# Tuning a minibinder against a WYL domain-containing protein

The target, a WYL domain-containing protein: MKILAEPIDAIVKFKGKEKPIPYKFRYSDAYGRLQEVRVDRILFCDEIKIAGIRALVYRCQSIVNGVEKLYELKYIVPECRWELYKM

The starting minibinder, 94 residues long: QEEEEEEEELEGWEEIREKAGKYSKEVKEEARKILEKEVRELKKEYEAKGVRVTYTGGVDEESGRYYVMNDIKLIDKNGEETEFELQLTLPKNQ

Modelled complex:
């Protein structure tokens, strides 16, 4: 997977004290086209801290046009901001 | 003067704040449409599994960073209720 670190708009489920559950997101591909992806499965969620900044990294899987895509979403906790981190 | 904005901020730069307020309202309405569409899709999927979904459809802005639809309830086949909220974050596009 390549590091993209692209800012995205995301739709996220929050239930009680549980970790956020990303549900759907949109990103701009290499051609500038808006792509919408439903998160079909979260394989793993890991908490990291870099320079005191908390982030959650989600390793995700989706079927897009019949093709399996593996990617990582990053949630930067203090900024309440999502990135398409790796794809 | 009031430094915190809930929907509007009134200070000596009304033109800039009016533009920001206008964009904020446009973004909030877009967020509402997106979240309502997603809840309708979730409702169809859950109801196909025998799980009822209820929601009020109101959308709030939180801390200027995301939009949220609260009080979405799932009622399973046993009548057990769970609640969640659905948040939409948009990248800053100024």
């Amino acid at each position: 997977m390549k590091i993209l670190a692209e800012p995205i708009d995301a739709i996220v489920k929050f239930k009680g004290k549980e970790k956020p559950i990303p549900y759907k997101f949109r990103y701009s591909d290499a051609y500038g086209r808006l792509q919408e992806v439903r998160v079909d499965r979260i394989l793993f969620c890991d908490e990291i801290k870099i320079a005191g900044i908390r982030a959650l990294v989600y390793r995700c899987q989706s079927i897009v046009n019949g093709v399996e895509k593996l990617y990582e979403l990053k949630y930067i906790v203090p900024e309440c901001r999502w990135e398409l981190y790796k794809m | 003067q009031e430094e915190e904005e809930e929907e509007e901020e009134l200070e000596g730069w009304e033109e800039i704040r009016e533009k920001a307020g206008k964009y904020s309202k446009e973004v909030k309405e877009e967020a509402r449409k997106i979240l309502e569409k997603e809840v309708r899709e979730l409702k169809k999927e859950y109801e196909a599994k025998g799980v009822r979904v209820t929601y009020t459809g109101g959308v709030d802005e939180e801390s200027g960073r995301y939009y949220v639809m609260n009080d979405i309830k799932l009622i399973d086949k046993n009548g057990e209720e769970t609640e969640f909220e659905l948040q939409l974050t948009l990248p800053k596009n100024q």

All structures and outcomes here come from prediction, not measurement, so real binding may differ.

In the starting model, the binder's fifth strand pairs with the target strand running through A10, V12 and F14. The binder's second helix lies across target I11, Y23 and K24, forming salt bridges to target K24 and R38. Binder R65 and Y66 reach target E79 and C80. Each round mutates the running best, the top design so far, and is compared with it.

## Round 1: E38Y, L86M and P91M

Binder E38 rests on target I11 and Y23 and forms a salt bridge with K24. Binder L86 touches target K13, and binder P91 touches target D9. Do these mutations favour binding or disfavour it?

The prediction disfavours it, and the binder can no longer be placed with confidence. Tyrosine cannot keep the salt bridge, which may matter, but any of the three could be responsible. The starting design stays.

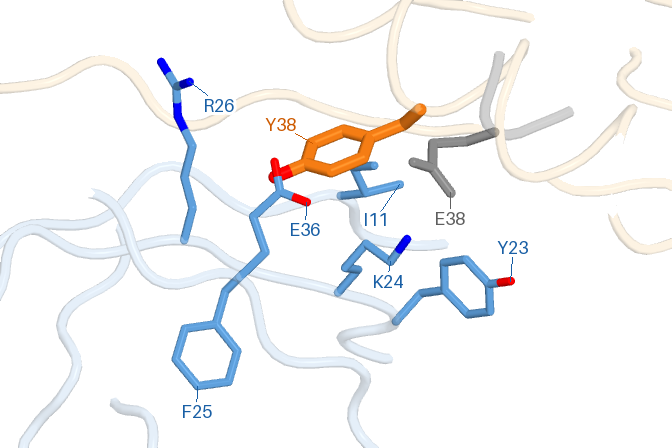
Binder E38Y, old side chain in gray and new in orange, with target residues including I11, Y23 and K24 in blue. Throughout, dashed lines are the polar contacts of just the one model drawn; a bond that most other predictions lack is treated as absent in the text.

## Round 2: L35F, Y66F and L86M

Binder L35 grazes target I11, while binder Y66 and L86 lie against target C80 and K13, respectively. Is this variant predicted to strengthen or weaken binding?

It is predicted to weaken it greatly, with no reliable docking. The mutations look conservative, but they alter shape or remove a hydroxyl, and without a dependable structure the cause stays open. None is kept.

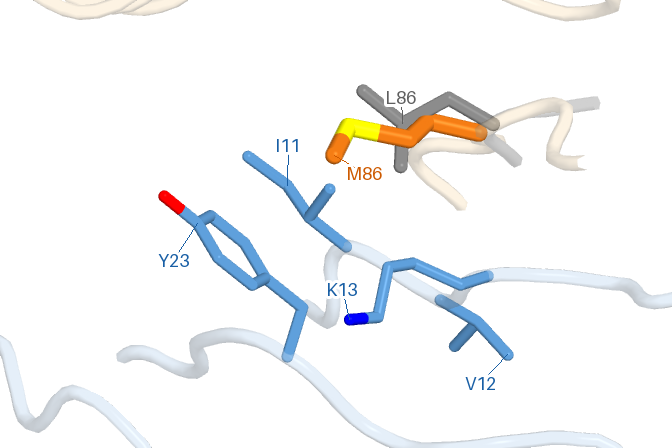
Binder L86M beside target I11, V12, K13 and Y23.

## Round 3: L42Q, L88Q and L90V

Binder L42 sits on target Y23. Binder L88 brushes target A10 and I11, and binder L90 brushes target D9. Does replacing these leucines raise, lower or preserve binding?

It lowers predicted binding sharply and leaves the placement uncertain. Two polar glutamines may spoil hydrophobic packing, at the interface or within the binder. The leucines stay.

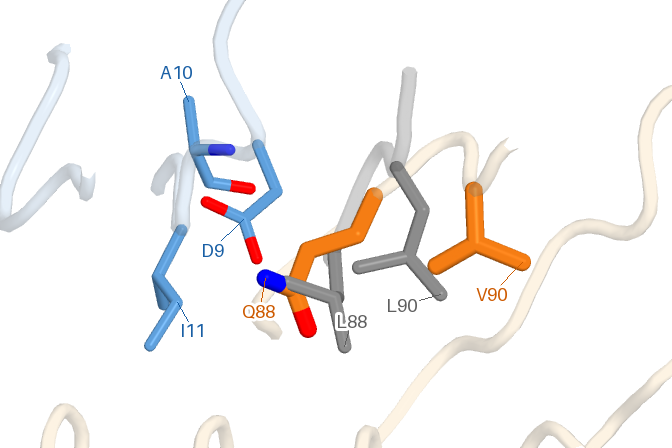
Binder L88Q and L90V near target D9, A10 and I11, with the variant laid onto the earlier design's pose.

## Round 4: L35H and L42F

Both leucines belong to the binder's second helix, L35 at the edge of target I11 and L42 against target Y23. What follows for target engagement?

Much weaker engagement is predicted, again without a trustworthy arrangement. Rigid rings may fit poorly where leucines sat, though their effects cannot be separated. The pair is dropped.

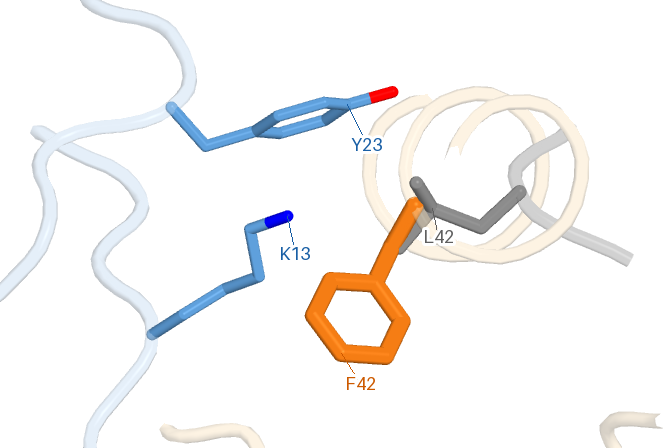
Binder L42F near target K13 and Y23, with the variant laid onto the earlier design's pose.

## Round 5: L42F, L86I and L90F

Binder L42 contacts target Y23, binder L86 contacts target K13, and binder L90 only skims target D9. What verdict would you give this set?

Unfavourable: predicted binding goes down, and no convincing complex emerges. All three replacements are hydrophobic, which suggests that shape matters too. The starting design remains the running best.

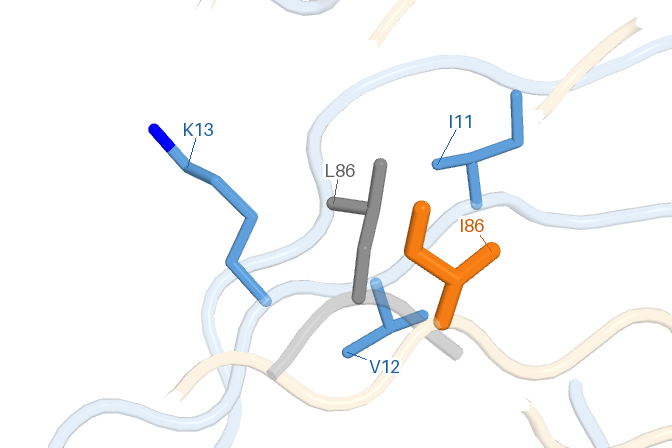
Binder L86I next to target I11, V12 and K13.

## Round 6: R17L, E85K and Q87A

Binder R17 has no lasting target contact. Binder E85 and Q87 make backbone hydrogen bonds to target F14 and V12, respectively, and both lean on F14. Is binding favoured or disfavoured?

Favoured, by the prediction, and all three carry forward. Both backbone bonds survive, and binder L17 stays clear of the target. Binder K85 no longer leans on target F14, but A87 still does and Y66 joins it. Trimming glutamine to alanine may make room around that ring, although no variant isolates this.

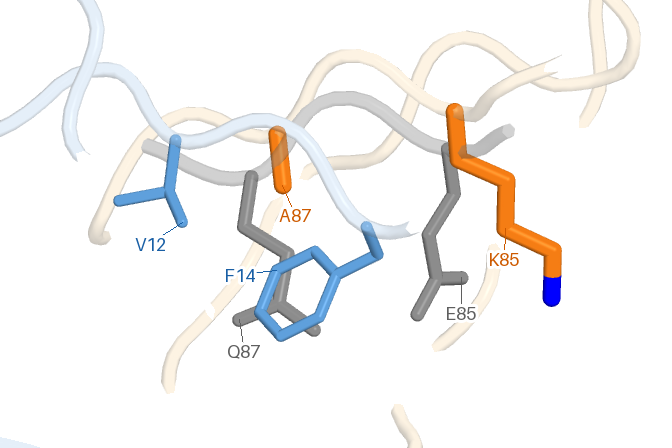
Binder Q87A and E85K with target V12 and F14.

## Round 7: L88Y, T89V and K92H

Binder L88 now rests on target I11. Binder T89 hydrogen-bonds to the backbone of target A10 and touches W82, while binder K92 just reaches target E79. Should we expect stronger or weaker binding?

Stronger binding is predicted, making this the running best. Binder Y88 hydrogen-bonds to target D9 and R26, and binder H92 settles against target R81. Binder V89 keeps the strand pairing with target A10 and touches both V12 and W82. Swapping threonine's hydroxyl for a methyl plausibly suits those nonpolar neighbours, but the credit is shared.

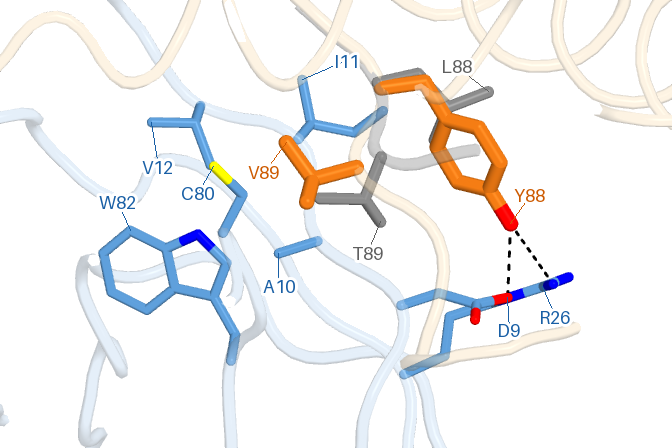
Binder T89V and L88Y among target D9, A10, I11, V12, R26 and W82.

## Round 8: D60S and Y88L

Binder D60, in the second strand, makes no consistent target contact. Binder Y88 bonds to target D9 and R26 and covers I11. Does binding rise, fall or hold?

It rises in the prediction, and both mutations are kept. The binder shifts: its L88 touches only target I11, its R65 gains a hydrogen bond to the backbone of target C80, and its H92 gains one to the backbone of target E79. Binder S60 makes no contact. The tyrosine's hydrogen bonds appear dispensable, so the previous gain may have come from its companions.

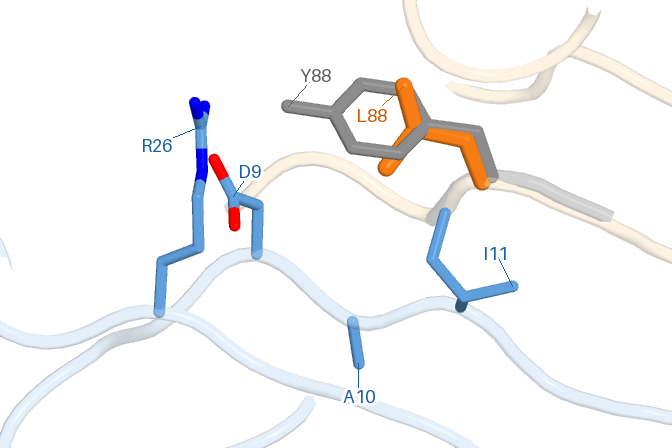
Binder Y88L beside target D9, A10, I11 and R26.

## Round 9: E9I, L10D and S24K

None of these binder residues holds a steady contact with the target. What consequence would you predict for engagement?

Probably no change. The replacements also stay off the target, which fits the flat prediction. Elsewhere, binder L42 gains contact with target Y23, while binder L88 and H92 let go of target I11 and E79. The running best stands.

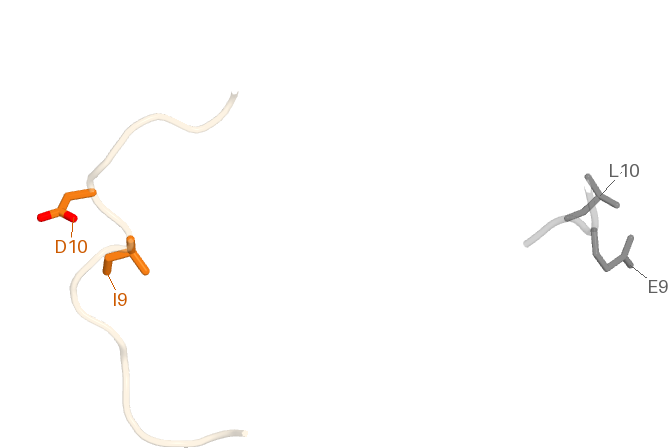
Binder E9I and L10D, with the old binder laid onto the new pose and no target residue close enough to draw.

## Round 10: P91L

Binder P91, in the loop after the fifth strand, nestles against target P7, I8 and D9. What is your verdict on leucine here?

Strongly unfavourable; predicted binding drops a long way and proline stays. Binder L91 still touches target P7 and I8 and makes a backbone hydrogen bond to D9, but binder R65 loses its bond to target C80. This mutation acts alone, so the loss is its own. Proline's compact ring probably fits the spot and stiffens the loop in a way leucine cannot.

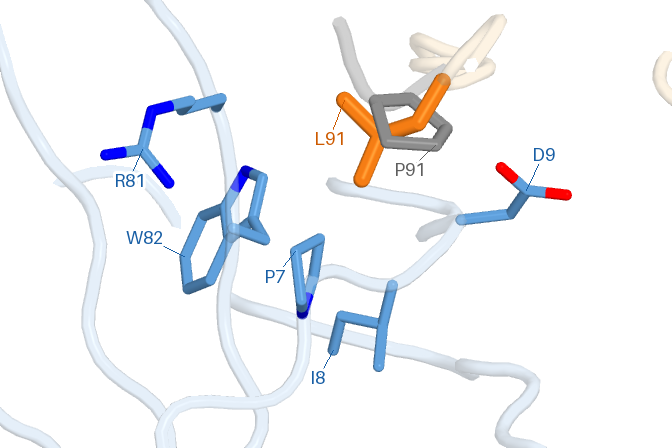
Binder P91L with target P7, I8, D9, R81 and W82.

## Round 11: E38D, A87Q and H92K

Binder E38 touches target I11 and pairs with K24. Binder A87 bonds to the backbone of target V12 and meets F14, and binder H92 contacts target E79 and R81. Do the mutations favour binding or disfavour it?

They heavily disfavour predicted binding, and the docking becomes unreliable. Aspartate may be too short to reach target K24 well, while the other two mutations undo parts of earlier gains. All are discarded.

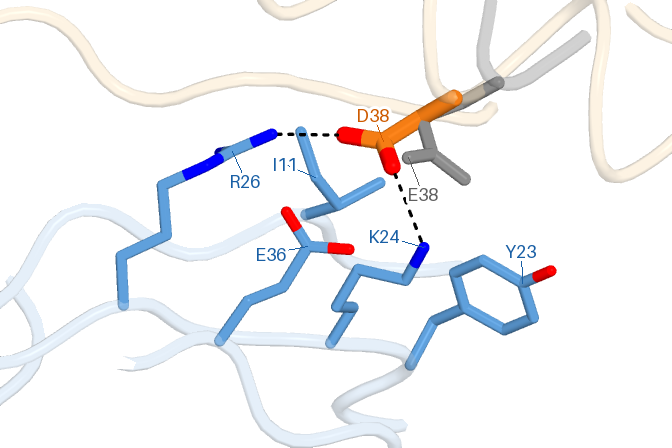
Binder E38D near target I11, Y23, K24, R26 and E36.

## Round 12: L35H, Y66F and L88I

Binder L35 lightly touches target I11, binder L88 rests on it, and binder Y66 lies against target C80. Will this variant strengthen or weaken binding?

It is predicted to weaken it substantially and is set aside. The binder moves, its H35 and F66 make no stable target contact, and its I88 only grazes target A10 and I11. New salt bridges to target R26 and E36 appear, but they seem a poor exchange for the lost packing.

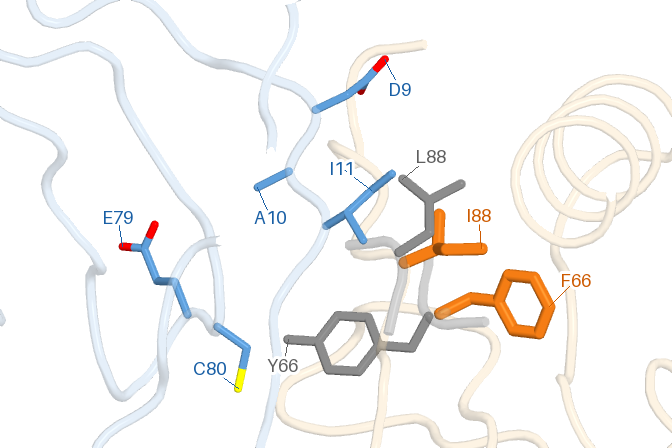
Binder L88I and Y66F with target D9, A10, I11, E79 and C80.

## Round 13: Y23N

The binder's own Y23 sits in a loop, with no regular target contact. Does asparagine raise, lower or preserve binding?

It raises predicted binding and carries forward. Binder N23 does not touch the target either. However, binder L10 gains contact with target L34 and Q35, and binder E11 makes a backbone hydrogen bond to target R26, while binder L88 and H92 release target I11 and E79. The effect looks indirect: asparagine is comfortable in turns and may help the binder's N-terminal segment settle against the target.

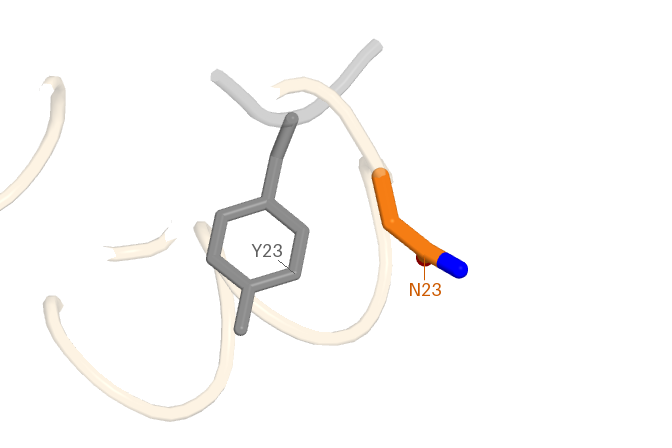
Binder Y23N, with the old binder laid onto the new pose and no target residue near enough to draw.

## Round 14: E14K, L86Q and L90P

Binder E14 makes a backbone hydrogen bond to target D9, despite their like charges. Binder L86 spans target I11 and K13, and binder L90 skims target I8 and D9. What happens to engagement?

It is predicted to become far weaker, so nothing is kept. Binder K14 forms no salt bridge and loses target D9 altogether, binder Q86 retains only target I11, and binder P90 makes glancing contacts. The N-terminal segment also loosens. Lost hydrophobic packing or a constrained backbone could each contribute.

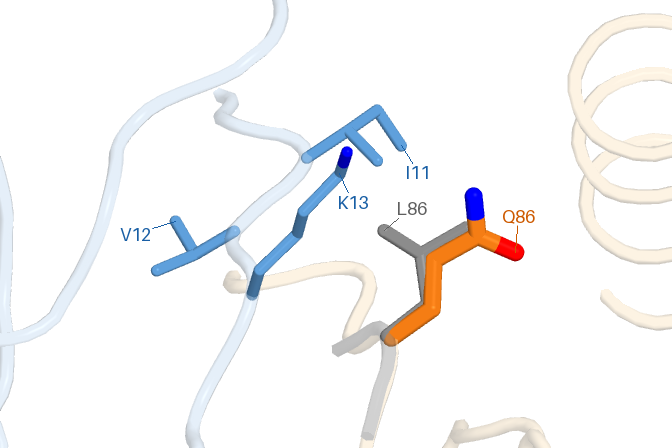
Binder L86Q beside target I11, V12 and K13.

## Round 15: E9I and P91L

Binder E9 has no persistent target contact, while binder P91 fits against target P7, I8 and D9. How would you judge the pair?

Unfavourable, with predicted binding down and the running best unchanged. Binder I9 stays off the target, and binder L91 makes the same contacts as in round 10. Losing proline is the likelier cause, since that was costly alone and E9I was part of a neutral set.

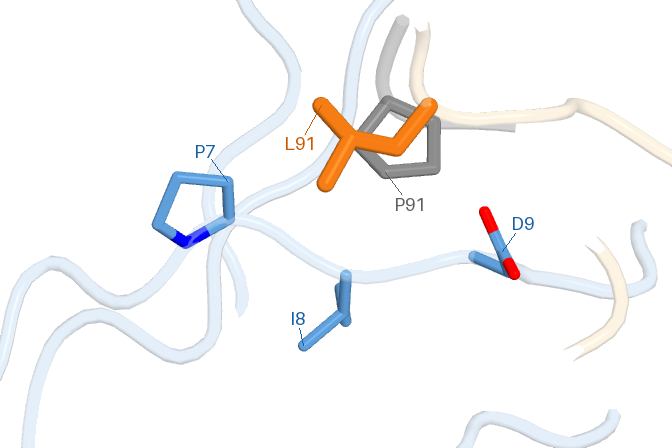
Binder P91L against target P7, I8 and D9.

## Round 16: E45D, L86Y and A87V

Binder E45 forms a salt bridge with target R38. Binder L86 covers target I11 and K13, and binder A87 pairs with target V12 and touches F14. Is binding favoured or disfavoured?

Strongly disfavoured in the prediction, and the set is dropped. The shorter binder D45 loses the salt bridge. Binder Y86 and V87 keep their partners, but the binder shifts, and its L10 and E11 lose their hold on target L34, Q35 and R26. The added bulk may be pushing it out of position.

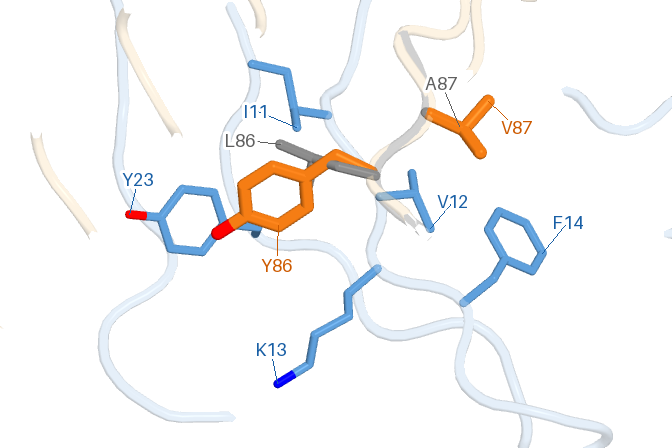
Binder A87V and L86Y with target I11, V12, K13, F14 and Y23.

## Round 17: E30G and P91L

Binder E30, in the second helix, has no steady partner on the target. Binder P91 sits against target P7, I8 and D9. Is binding predicted to strengthen or weaken?

To weaken, by a wide margin, so neither is kept. The binder slides, and its L91 trades proline's contacts for a backbone bond with target A10. Binder G30 remains away from the target, but glycine may destabilise the helix, adding to the cost of losing proline.

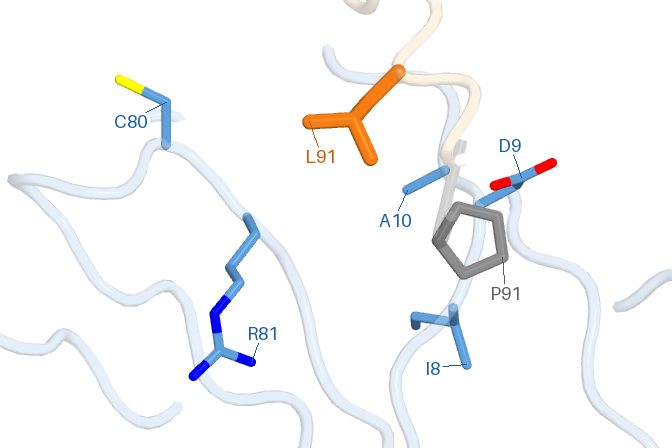
Binder P91L near target I8, D9, A10, C80 and R81, with the old binder laid onto the new pose.

## The best design

The best design comes from round 13 and carries R17L, Y23N, D60S, E85K, Q87A, T89V and K92H. Its interface is modelled with confidence, and its predicted binding is far better than the start's.

Its sequence: QEEEEEEEELEGWEEILEKAGKNSKEVKEEARKILEKEVRELKKEYEAKGVRVTYTGGVSEESGRYYVMNDIKLIDKNGEETEFKLALVLPHNQ

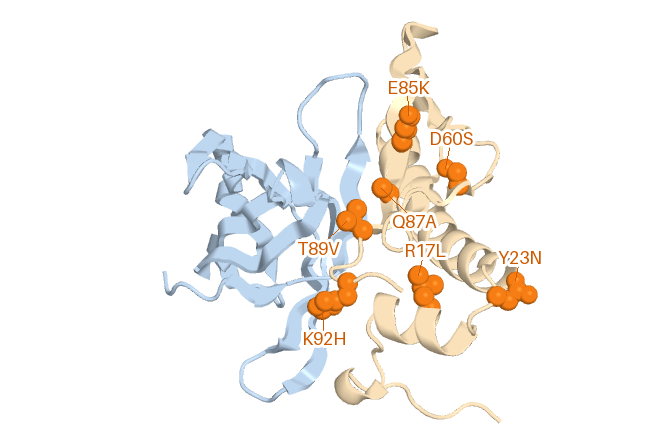
The whole final complex, target in pale blue and binder in pale orange, with side chains that differ from the start as orange spheres.

## What this target wants

The predictions favour a strand whose backbone pairs with target F14, V12 and A10 through binder positions 85, 87 and 89. The best design puts a small alanine at 87 against target F14, leucine at 86 over target I11 and K13, and valine at 89 beside target W82. Proline at binder 91, against target P7, I8 and D9, has the most direct support.

Around that strand, the predictions favour full-length glutamates at binder 38 and 45 to reach target K24 and R38, leucine at 42 on target Y23, and tyrosine at 66 by target F14 and C80. These preferences rest on grouped mutations and are less certain. In the final model, binder L10 and W13 extend the interface around target R26, and asparagine in the binder's loop at 23 appears to help from a distance.

The predictions argue against leucine at binder 91 and, more tentatively, against shortening those glutamates or replacing the leucines at 35, 42, 86 and 90. They also warn that a new hydrogen bond or salt bridge need not make up for a disturbed fit.